The nanobody covers a patch of a Bifidobacterium breve cupin where strands meet loops, a surface rich in acidic side chains with a few hydrophobic ones among them. Every structure and binding change described here comes from computational assessment of predicted interfaces, not from measurement.

Target sequence: MPVSPIISRYDGEGLQAGYRNDKWVVCIKNWKPDNDLDGLKHLEIHHQTDEQFILISGKAILITAEITEDNGFDLKLTKLEPGVLYTVPVDGWFFTILEKETKMMIIQDSGCTAENSEYRDLNEAELNLIRAQTRELFS

Starting nanobody: QVQLVESGGGLVQVGGSLRLSCVVSGSTLSLGRRGWYRQAPGKRREMVADIKSNGRTEYAGSVKGRFTISRDNAKKTSYLQMNNVKPEDTGVYYCRLLSRGAYWGQGTQVTVSS

A model of the two together, with the target as the first chain:
Amino acid sequence: MPVSPIISRYDGEGLQAGYRNDKWVVCIKNWKPDNDLDGLKHLEIHHQTDEQFILISGKAILITAEITEDNGFDLKLTKLEPGVLYTVPVDGWFFTILEKETKMMIIQDSGCTAENSEYRDLNEAELNLIRAQTRELFS
Amino acid sequence: QVQLVESGGGLVQVGGSLRLSCVVSGSTLSLGRRGWYRQAPGKRREMVADIKSNGRTEYAGSVKGRFTISRDNAKKTSYLQMNNVKPEDTGVYYCRLLSRGAYWGQGTQVTVSS
């Protein structure tokens, strides 16, 4: 019996799981308002997975952060290159900014849940810094 | 409010062993990156060991092979097992939690004597 591939396609907004087993999930991620520069509110952290980011098309920024001694964020913005693998290790703060029409692949441990993940709001200074740098990187 | 409390410090002979514990209390998620730092008199506080929520570890070169960090997430506790201690291990040891914020314990003294 010939083996056929399992095929997943998603062209809607936001994140959809394309394939899941008991070890990992591979998601298709498109633009949604939360990932728009104007909609940016917070960073997220996963306590039970590394997270892999692969840009397929369009433009995206990966925000990563370390918490500083004064309890702020030390931010780094990385403009993603298509076809390059970027990994945020477990317990790393991150978020992504996507232009419209952007498509990415996301890979994470299938045990990742809302219960083992957290969000932290960005303050106005952090938001202003990210907005300025993103506009420059996307120009 | 999040509080970190170290215990297990004290006097230990060169070549001996000591185990430090750090318990987290307060209304916070028990997961997050845990660490141990130390500060000798007149020196900067330095990282000793770090452990991620999934158990992955990292060590300062000066302690690798001698010290072991571990965690018990159910008890909200991290541990630093110090073996084959040396005089340069003397200092105040601080535990750290990196979750929604960065938190430090008050420190526990470790003194290595001959």

Numbering runs sequentially along each chain and follows no antibody scheme. On the target's loops, the binder's L31 and S53 rest against H47, its K52 and N54 against V90, and its R56 pairs with D50. The binder's R33 forms a salt bridge with target E66, while CDR3 meets the target's strands at I67, N71 and E118 to R120. This design is the first reference.

## Variant 1: S53R

S53R, in CDR2, is predicted to impair binding severely. The serine sits against target H47 and hydrogen-bonds to target D91 through both its backbone and its side chain. Arginine might seem a natural partner for an aspartate, but the complex can no longer be modelled reliably. The site is probably too tight for so long a side chain.

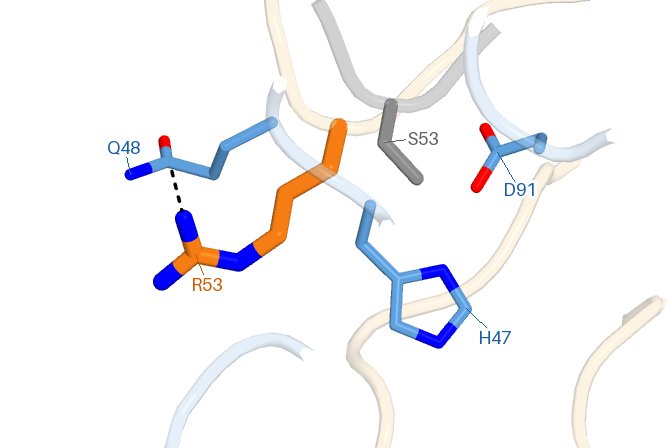
S53R beside target H47, Q48 and D91, with the old side chain in gray, the new one in orange and target residues in blue. In every panel, a dashed line is a polar contact in that particular model; a bond that most other predictions lack is treated as absent in the text.

## Variant 2: L31Y, S53R, N54M, R100W

Combining L31Y, S53R, N54M and R100W is also predicted to be very harmful. The original residues touch target H47, D91, V90 and E118 to R120, so all three CDRs are disturbed at once, and no dependable binding mode emerges. S53R suffices for such a loss, which leaves the other mutations unjudged.

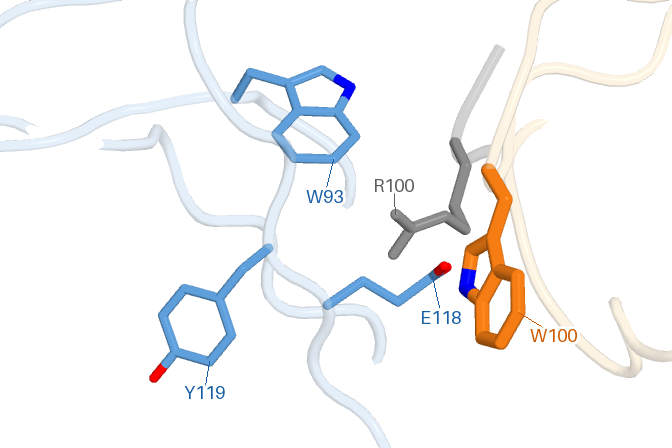
R100W near target W93, E118 and Y119, with the variant laid onto the earlier design's pose.

## Variant 3: L29N

L29N, in CDR1, is predicted to improve binding and is carried forward in the new reference. Both leucine and asparagine only graze target E118. The gains appear elsewhere, at target E69, which now forms a salt bridge with binder R96 and both packs against and hydrogen-bonds to binder W104. A polar amide may suit the acidic surroundings better than leucine, but the local contacts do not explain the result.

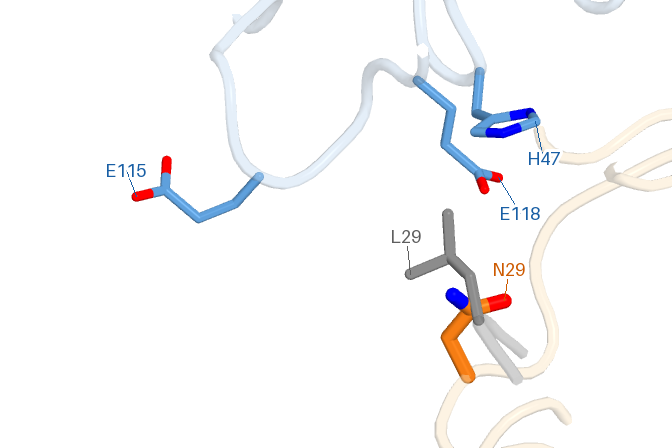
L29N with target H47, E115 and E118.

## Variant 4: S30R, A102P

Together, S30R and A102P are predicted to impair binding greatly. Binder S30 has no stable partner, whereas the backbone of binder A102 hydrogen-bonds to target N71. The variant cannot be placed with confidence. Proline lacks an amide hydrogen and restricts the backbone, making it a plausible culprit, though the two mutations are not separated.

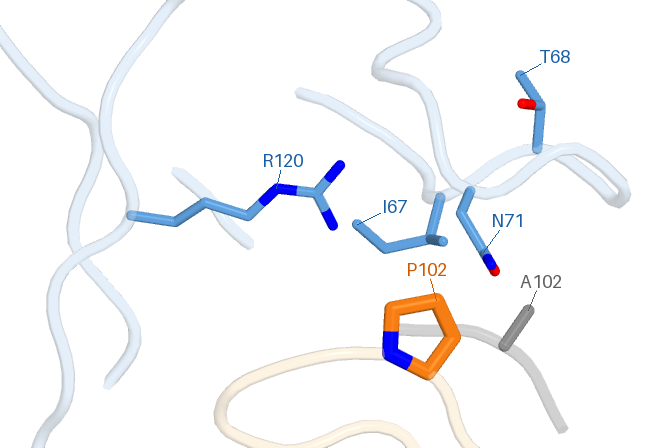
A102P with target I67, T68, N71 and R120.

## Variant 5: R100Y

The CDR3 mutation R100Y is predicted to be harmless but no real help, so the reference keeps arginine. That arginine lies against target E118 and hydrogen-bonds to the backbone of target Y119. Tyrosine gives up these contacts and leans on target R120 instead, preserving the main-chain hydrogen bond to that residue. The exchange appears roughly even.

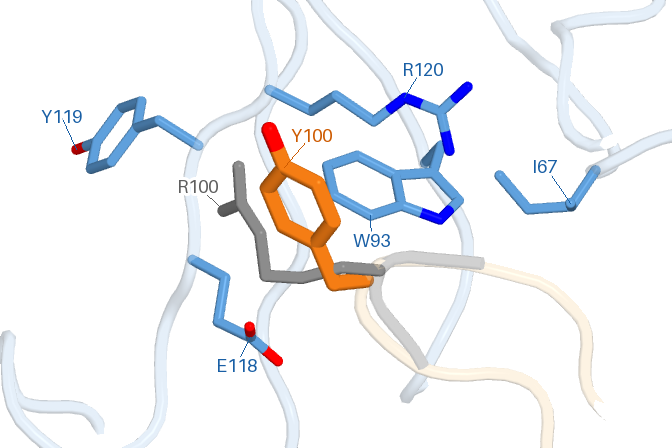
R100Y among target I67, W93, E118, Y119 and R120.

## Variant 6: R100Y, G101Y

Pairing R100Y with G101Y is predicted to be helpful, and both tyrosines enter the reference. Binder Y100 behaves as before. At binder position 101, glycine only skims target I67, N71 and R120, whereas tyrosine packs against N71 and R120. Elsewhere, binder W104 loses its packing against target E69.

Since R100Y alone is neutral, the gain points to G101Y, at least in this pairing. A flat aromatic ring is a good companion for the planar amide and guanidinium groups of asparagine and arginine.

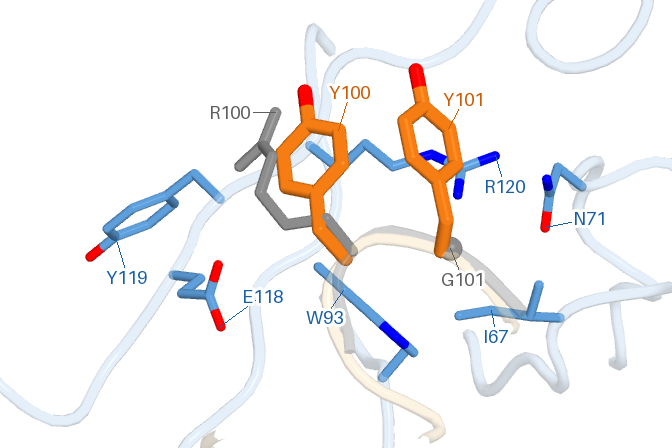
R100Y and G101Y with target I67, N71, W93 and E118 to R120.

## Variant 7: Y100A, A102L

Y100A with A102L is predicted to do substantial harm. Both positions keep their backbone hydrogen bonds, but alanine touches target W93 in place of the ring's packing against target R120. The leucine meets target E69, which loses its salt bridge to binder R96, while binder L98 gains contact with target I67. Losing the ring and setting a greasy side chain beside a carboxylate could both contribute.

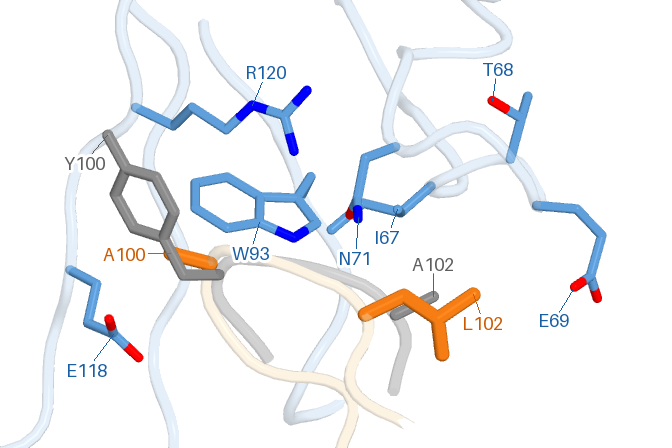
Y100A and A102L with target residues including E69, N71, W93 and R120.

## Variant 8: L31Y, G32P, E58D, Y101G

The set L31Y, G32P, E58D and Y101G is predicted to impair binding sharply. In the reference, binder L31 and G32 lie by target H47, binder E58 has no lasting contact, and binder Y101 covers target N71 and R120. Removing that ring is a likely cost, but without a trustworthy model of the complex the blame cannot be divided.

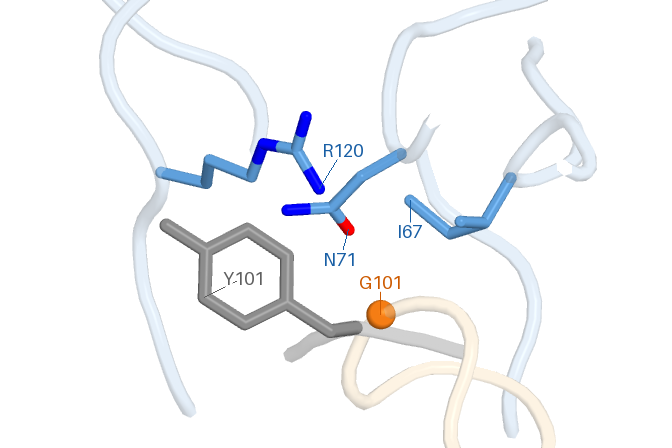
Y101G beside target I67, N71 and R120.

## Variant 9: R56K

R56K, in CDR2, is predicted to be harmful. Arginine forms a salt bridge with target D50, whereas lysine finds no consistent partner; the hydrogen bond from binder W104 to target E69 also goes. Positive charge alone seems insufficient here, perhaps because the aspartate calls for arginine's longer reach and forked end.

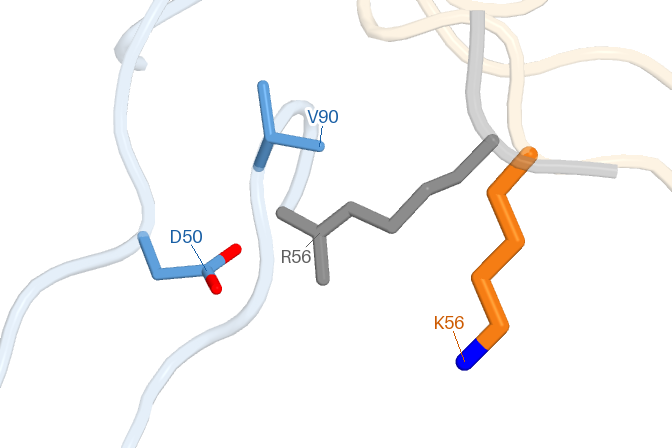
R56K with target D50 and V90.

## Variant 10: G32P, K52Y, Y100A, A102L

Introducing G32P, K52Y, Y100A and A102L is predicted to impair binding heavily. The proline touches target H47, the new tyrosine spans target V90 and D91, and binder N29, S53 and A100 pick up hydrogen bonds.

Against that, the binder loses the packing of L31 against target H47, the salt bridge from R33 to target E66, the backbone bond from S53 to target D91 and the Y100 ring against target R120. Y100A with A102L is already very costly, so the effects of the other two remain uncertain.

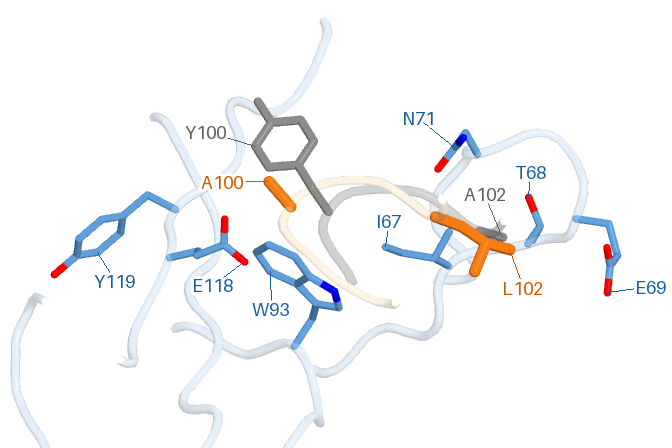
Y100A and A102L with target residues including E69, N71, W93 and E118.

## Variant 11: Y100A

On its own, Y100A is predicted to impair binding. Alanine again keeps the backbone bond to target R120 and trades packing there for target W93, while binder R96 and W104 let go of target E69. A methyl group probably fills this space too poorly. The loss is smaller than in variant 7, suggesting that A102L adds harm in that pair.

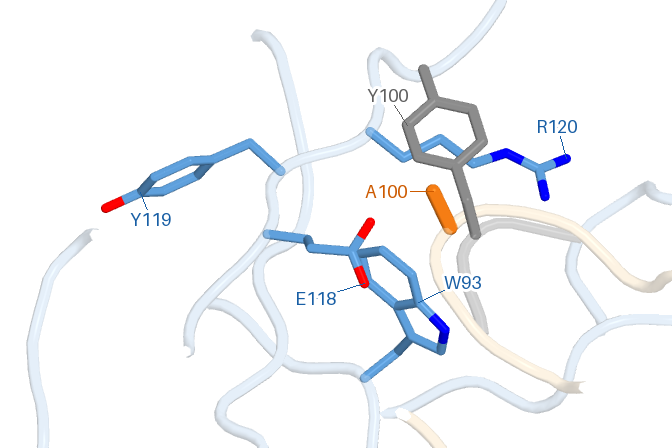
Y100A with target W93, E118, Y119 and R120.

## Variant 12: Y100L

Y100L is predicted to leave binding about the same, and tyrosine stays in the reference. Leucine retains the backbone bond to target R120 and settles against target W93 and E118. Given that arginine and leucine each match tyrosine while alanine falls short, this position seems to need some bulk more than a particular chemistry.

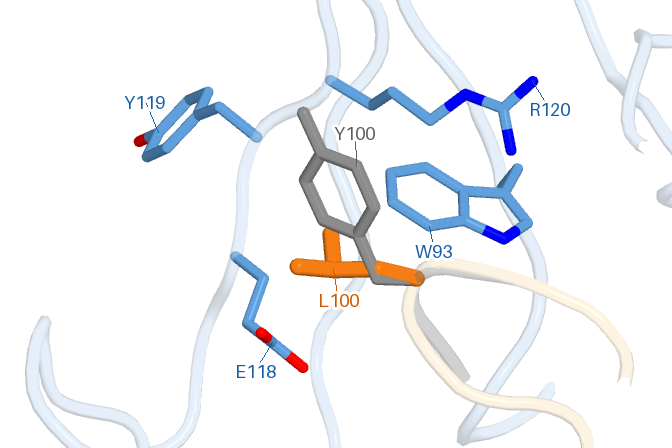
Y100L with target W93, E118, Y119 and R120.

## Variant 13: L98A

L98A, in CDR3, is predicted to be neutral and is not retained. In the reference the leucine only brushes target I67, so alanine has little to lose by leaving it. The links from binder R96 and W104 to target E69 also vanish without evident cost, a reason not to lean on them when explaining other variants.

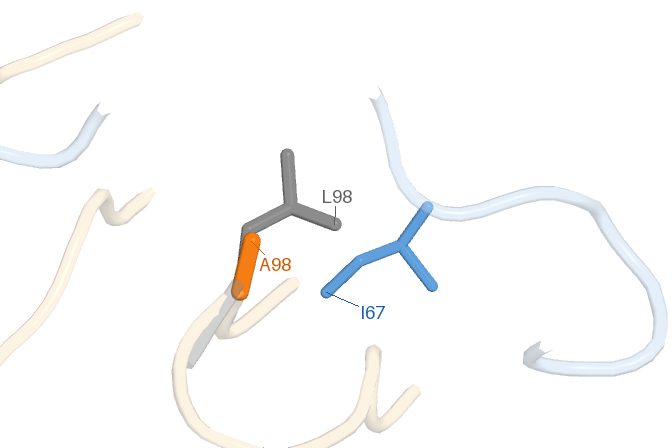
L98A beside target I67.

## Variant 14: Y100W, Y101D

Y100W plus Y101D is predicted to be strongly harmful. Both tyrosines that lie against target R120 are replaced, and the binder's placement becomes uncertain. Aspartate could in principle pair with that arginine, but it offers little of a ring's packing surface. The tryptophan's share of the loss is unknown.

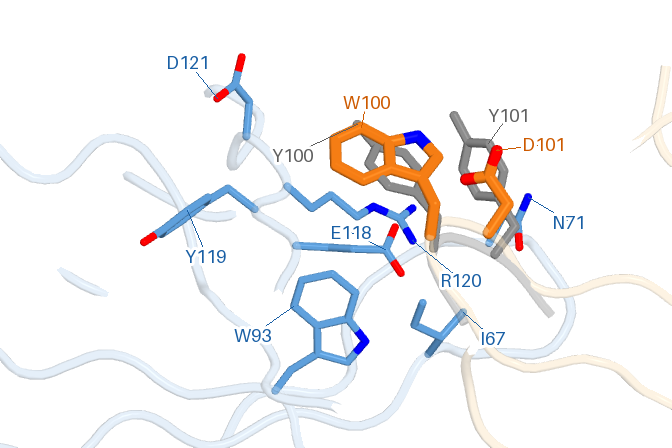
Y100W and Y101D with target I67, N71, W93 and E118 to D121.

## Variant 15: Y101E

The single mutation Y101E is predicted to impair binding severely. Glutamate still touches target N71, but loses the packing against target R120 and forms no salt bridge with it. This supports a need for the ring. An added negative charge may also be unwelcome on a largely acidic surface.

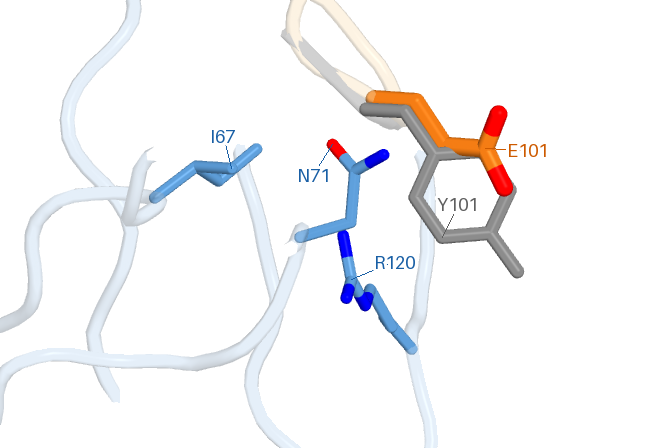
Y101E with target I67, N71 and R120.

## Variant 16: S53R, Y101H

S53R alongside Y101H is predicted to be very harmful. The mutations remove the serine that bonds to target D91 and the tyrosine that covers target N71 and R120. As in the earlier variants containing S53R, no reliable complex results, so little can be learned about histidine itself.

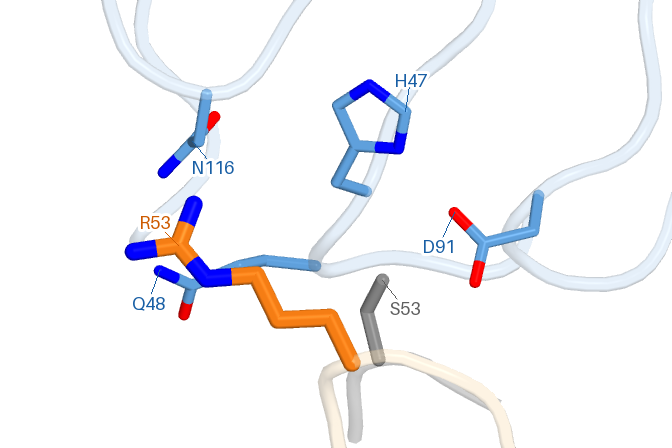
S53R with target H47, Q48, D91 and N116.

## Variant 17: T28I, L31G, R33I, R34Y

Changing CDR1 with T28I, L31G, R33I and R34Y is predicted to improve binding, and all four join the reference. Binder positions 28 and 34 make no persistent target contact before or after. Glycine gives up most of leucine's contact with target H47, and isoleucine keeps arginine's packing against target D91 while dropping its salt bridge to target E66.

Their neighbours gain. The backbone of binder G32 hydrogen-bonds to target H47, and binder N29 bonds to the backbone of target E115 and packs against target E118, although the links to target E69 are lost. A smaller, more flexible residue at binder position 31 may let the loop settle closer, but no single mutation can be credited.

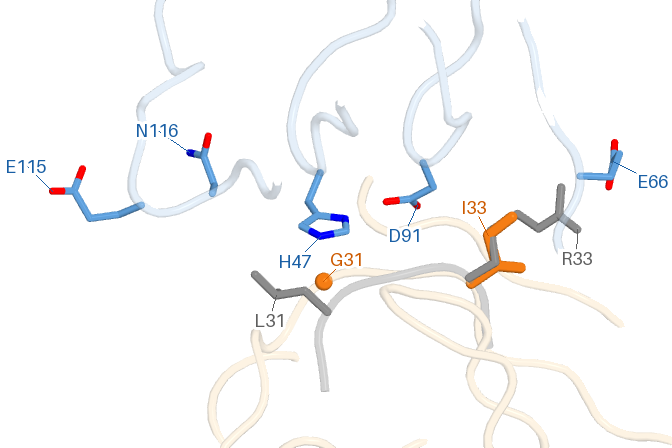
R33I and L31G with target H47, E66, D91, E115 and N116.

## Variant 18: Y100W, Y101T

Y100W with Y101T is predicted to impair binding greatly. Tryptophan preserves the packing and backbone bond at target R120 and adds a hydrogen bond to the backbone of target Y119. Threonine hydrogen-bonds to target N71 but loses tyrosine's packing against target N71 and R120. The missing ring is the likelier cause, in line with Y101E, though tryptophan is never tested alone.

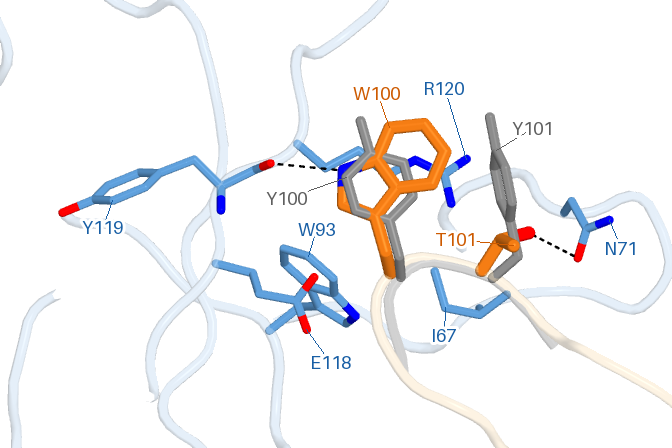
Y100W and Y101T with target I67, N71, W93 and E118 to R120.

## The resulting design

The best design is variant 17, which carries T28I, L29N, L31G, R33I, R34Y, R100Y and G101Y. It is predicted to bind far better than the starting nanobody, and its interface is modelled with confidence.

Final sequence: QVQLVESGGGLVQVGGSLRLSCVVSGSINSGGIYGWYRQAPGKRREMVADIKSNGRTEYAGSVKGRFTISRDNAKKTSYLQMNNVKPEDTGVYYCRLLSYYAYWGQGTQVTVSS

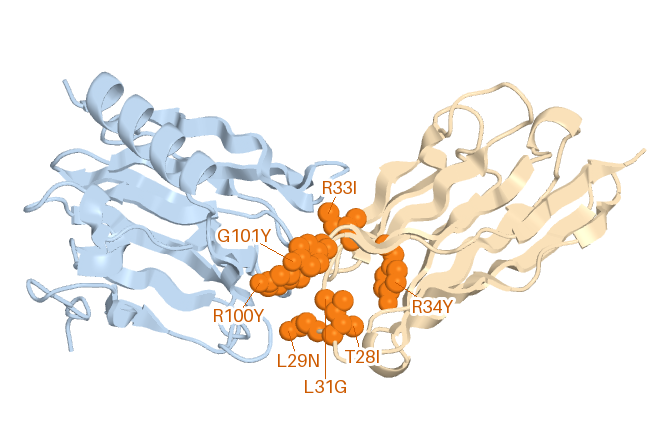
The whole final complex, with the target in pale blue, the binder in pale orange and side chains that differ from the start as orange spheres.

## What this target wants

Along the target's strands, the predictions favor a CDR3 that hydrogen-bonds through its backbone, from binder positions 100 and 102 to target R120 and N71, with binder S99 bonding to target W93 in a nearby loop. They favor tyrosine at binder position 101, lying against target N71 and R120. Binder position 100 is more tolerant, provided it has bulk such as tyrosine or leucine, and the side chain of binder L98 appears dispensable.

On the target's loops, they favor serine at binder position 53 against target H47 and D91, and arginine at binder position 56 for target D50, with binder K52 and N54 resting on target V90. The preferred CDR1 combines N29, G31 and I33, and bonds to target H47 and D91 through the backbone of binder G32.

The binder mutations to avoid, on these predictions, are S53R, R56K, Y100A and Y101E. Other replacements of Y101, and proline or leucine at position 102, are suspect but appear only in combinations. Matching charges is a poor guide on this surface: arginine beside target D91 and glutamate beside target R120 both fare badly, while the best design does without the salt bridges to target E66 and E69.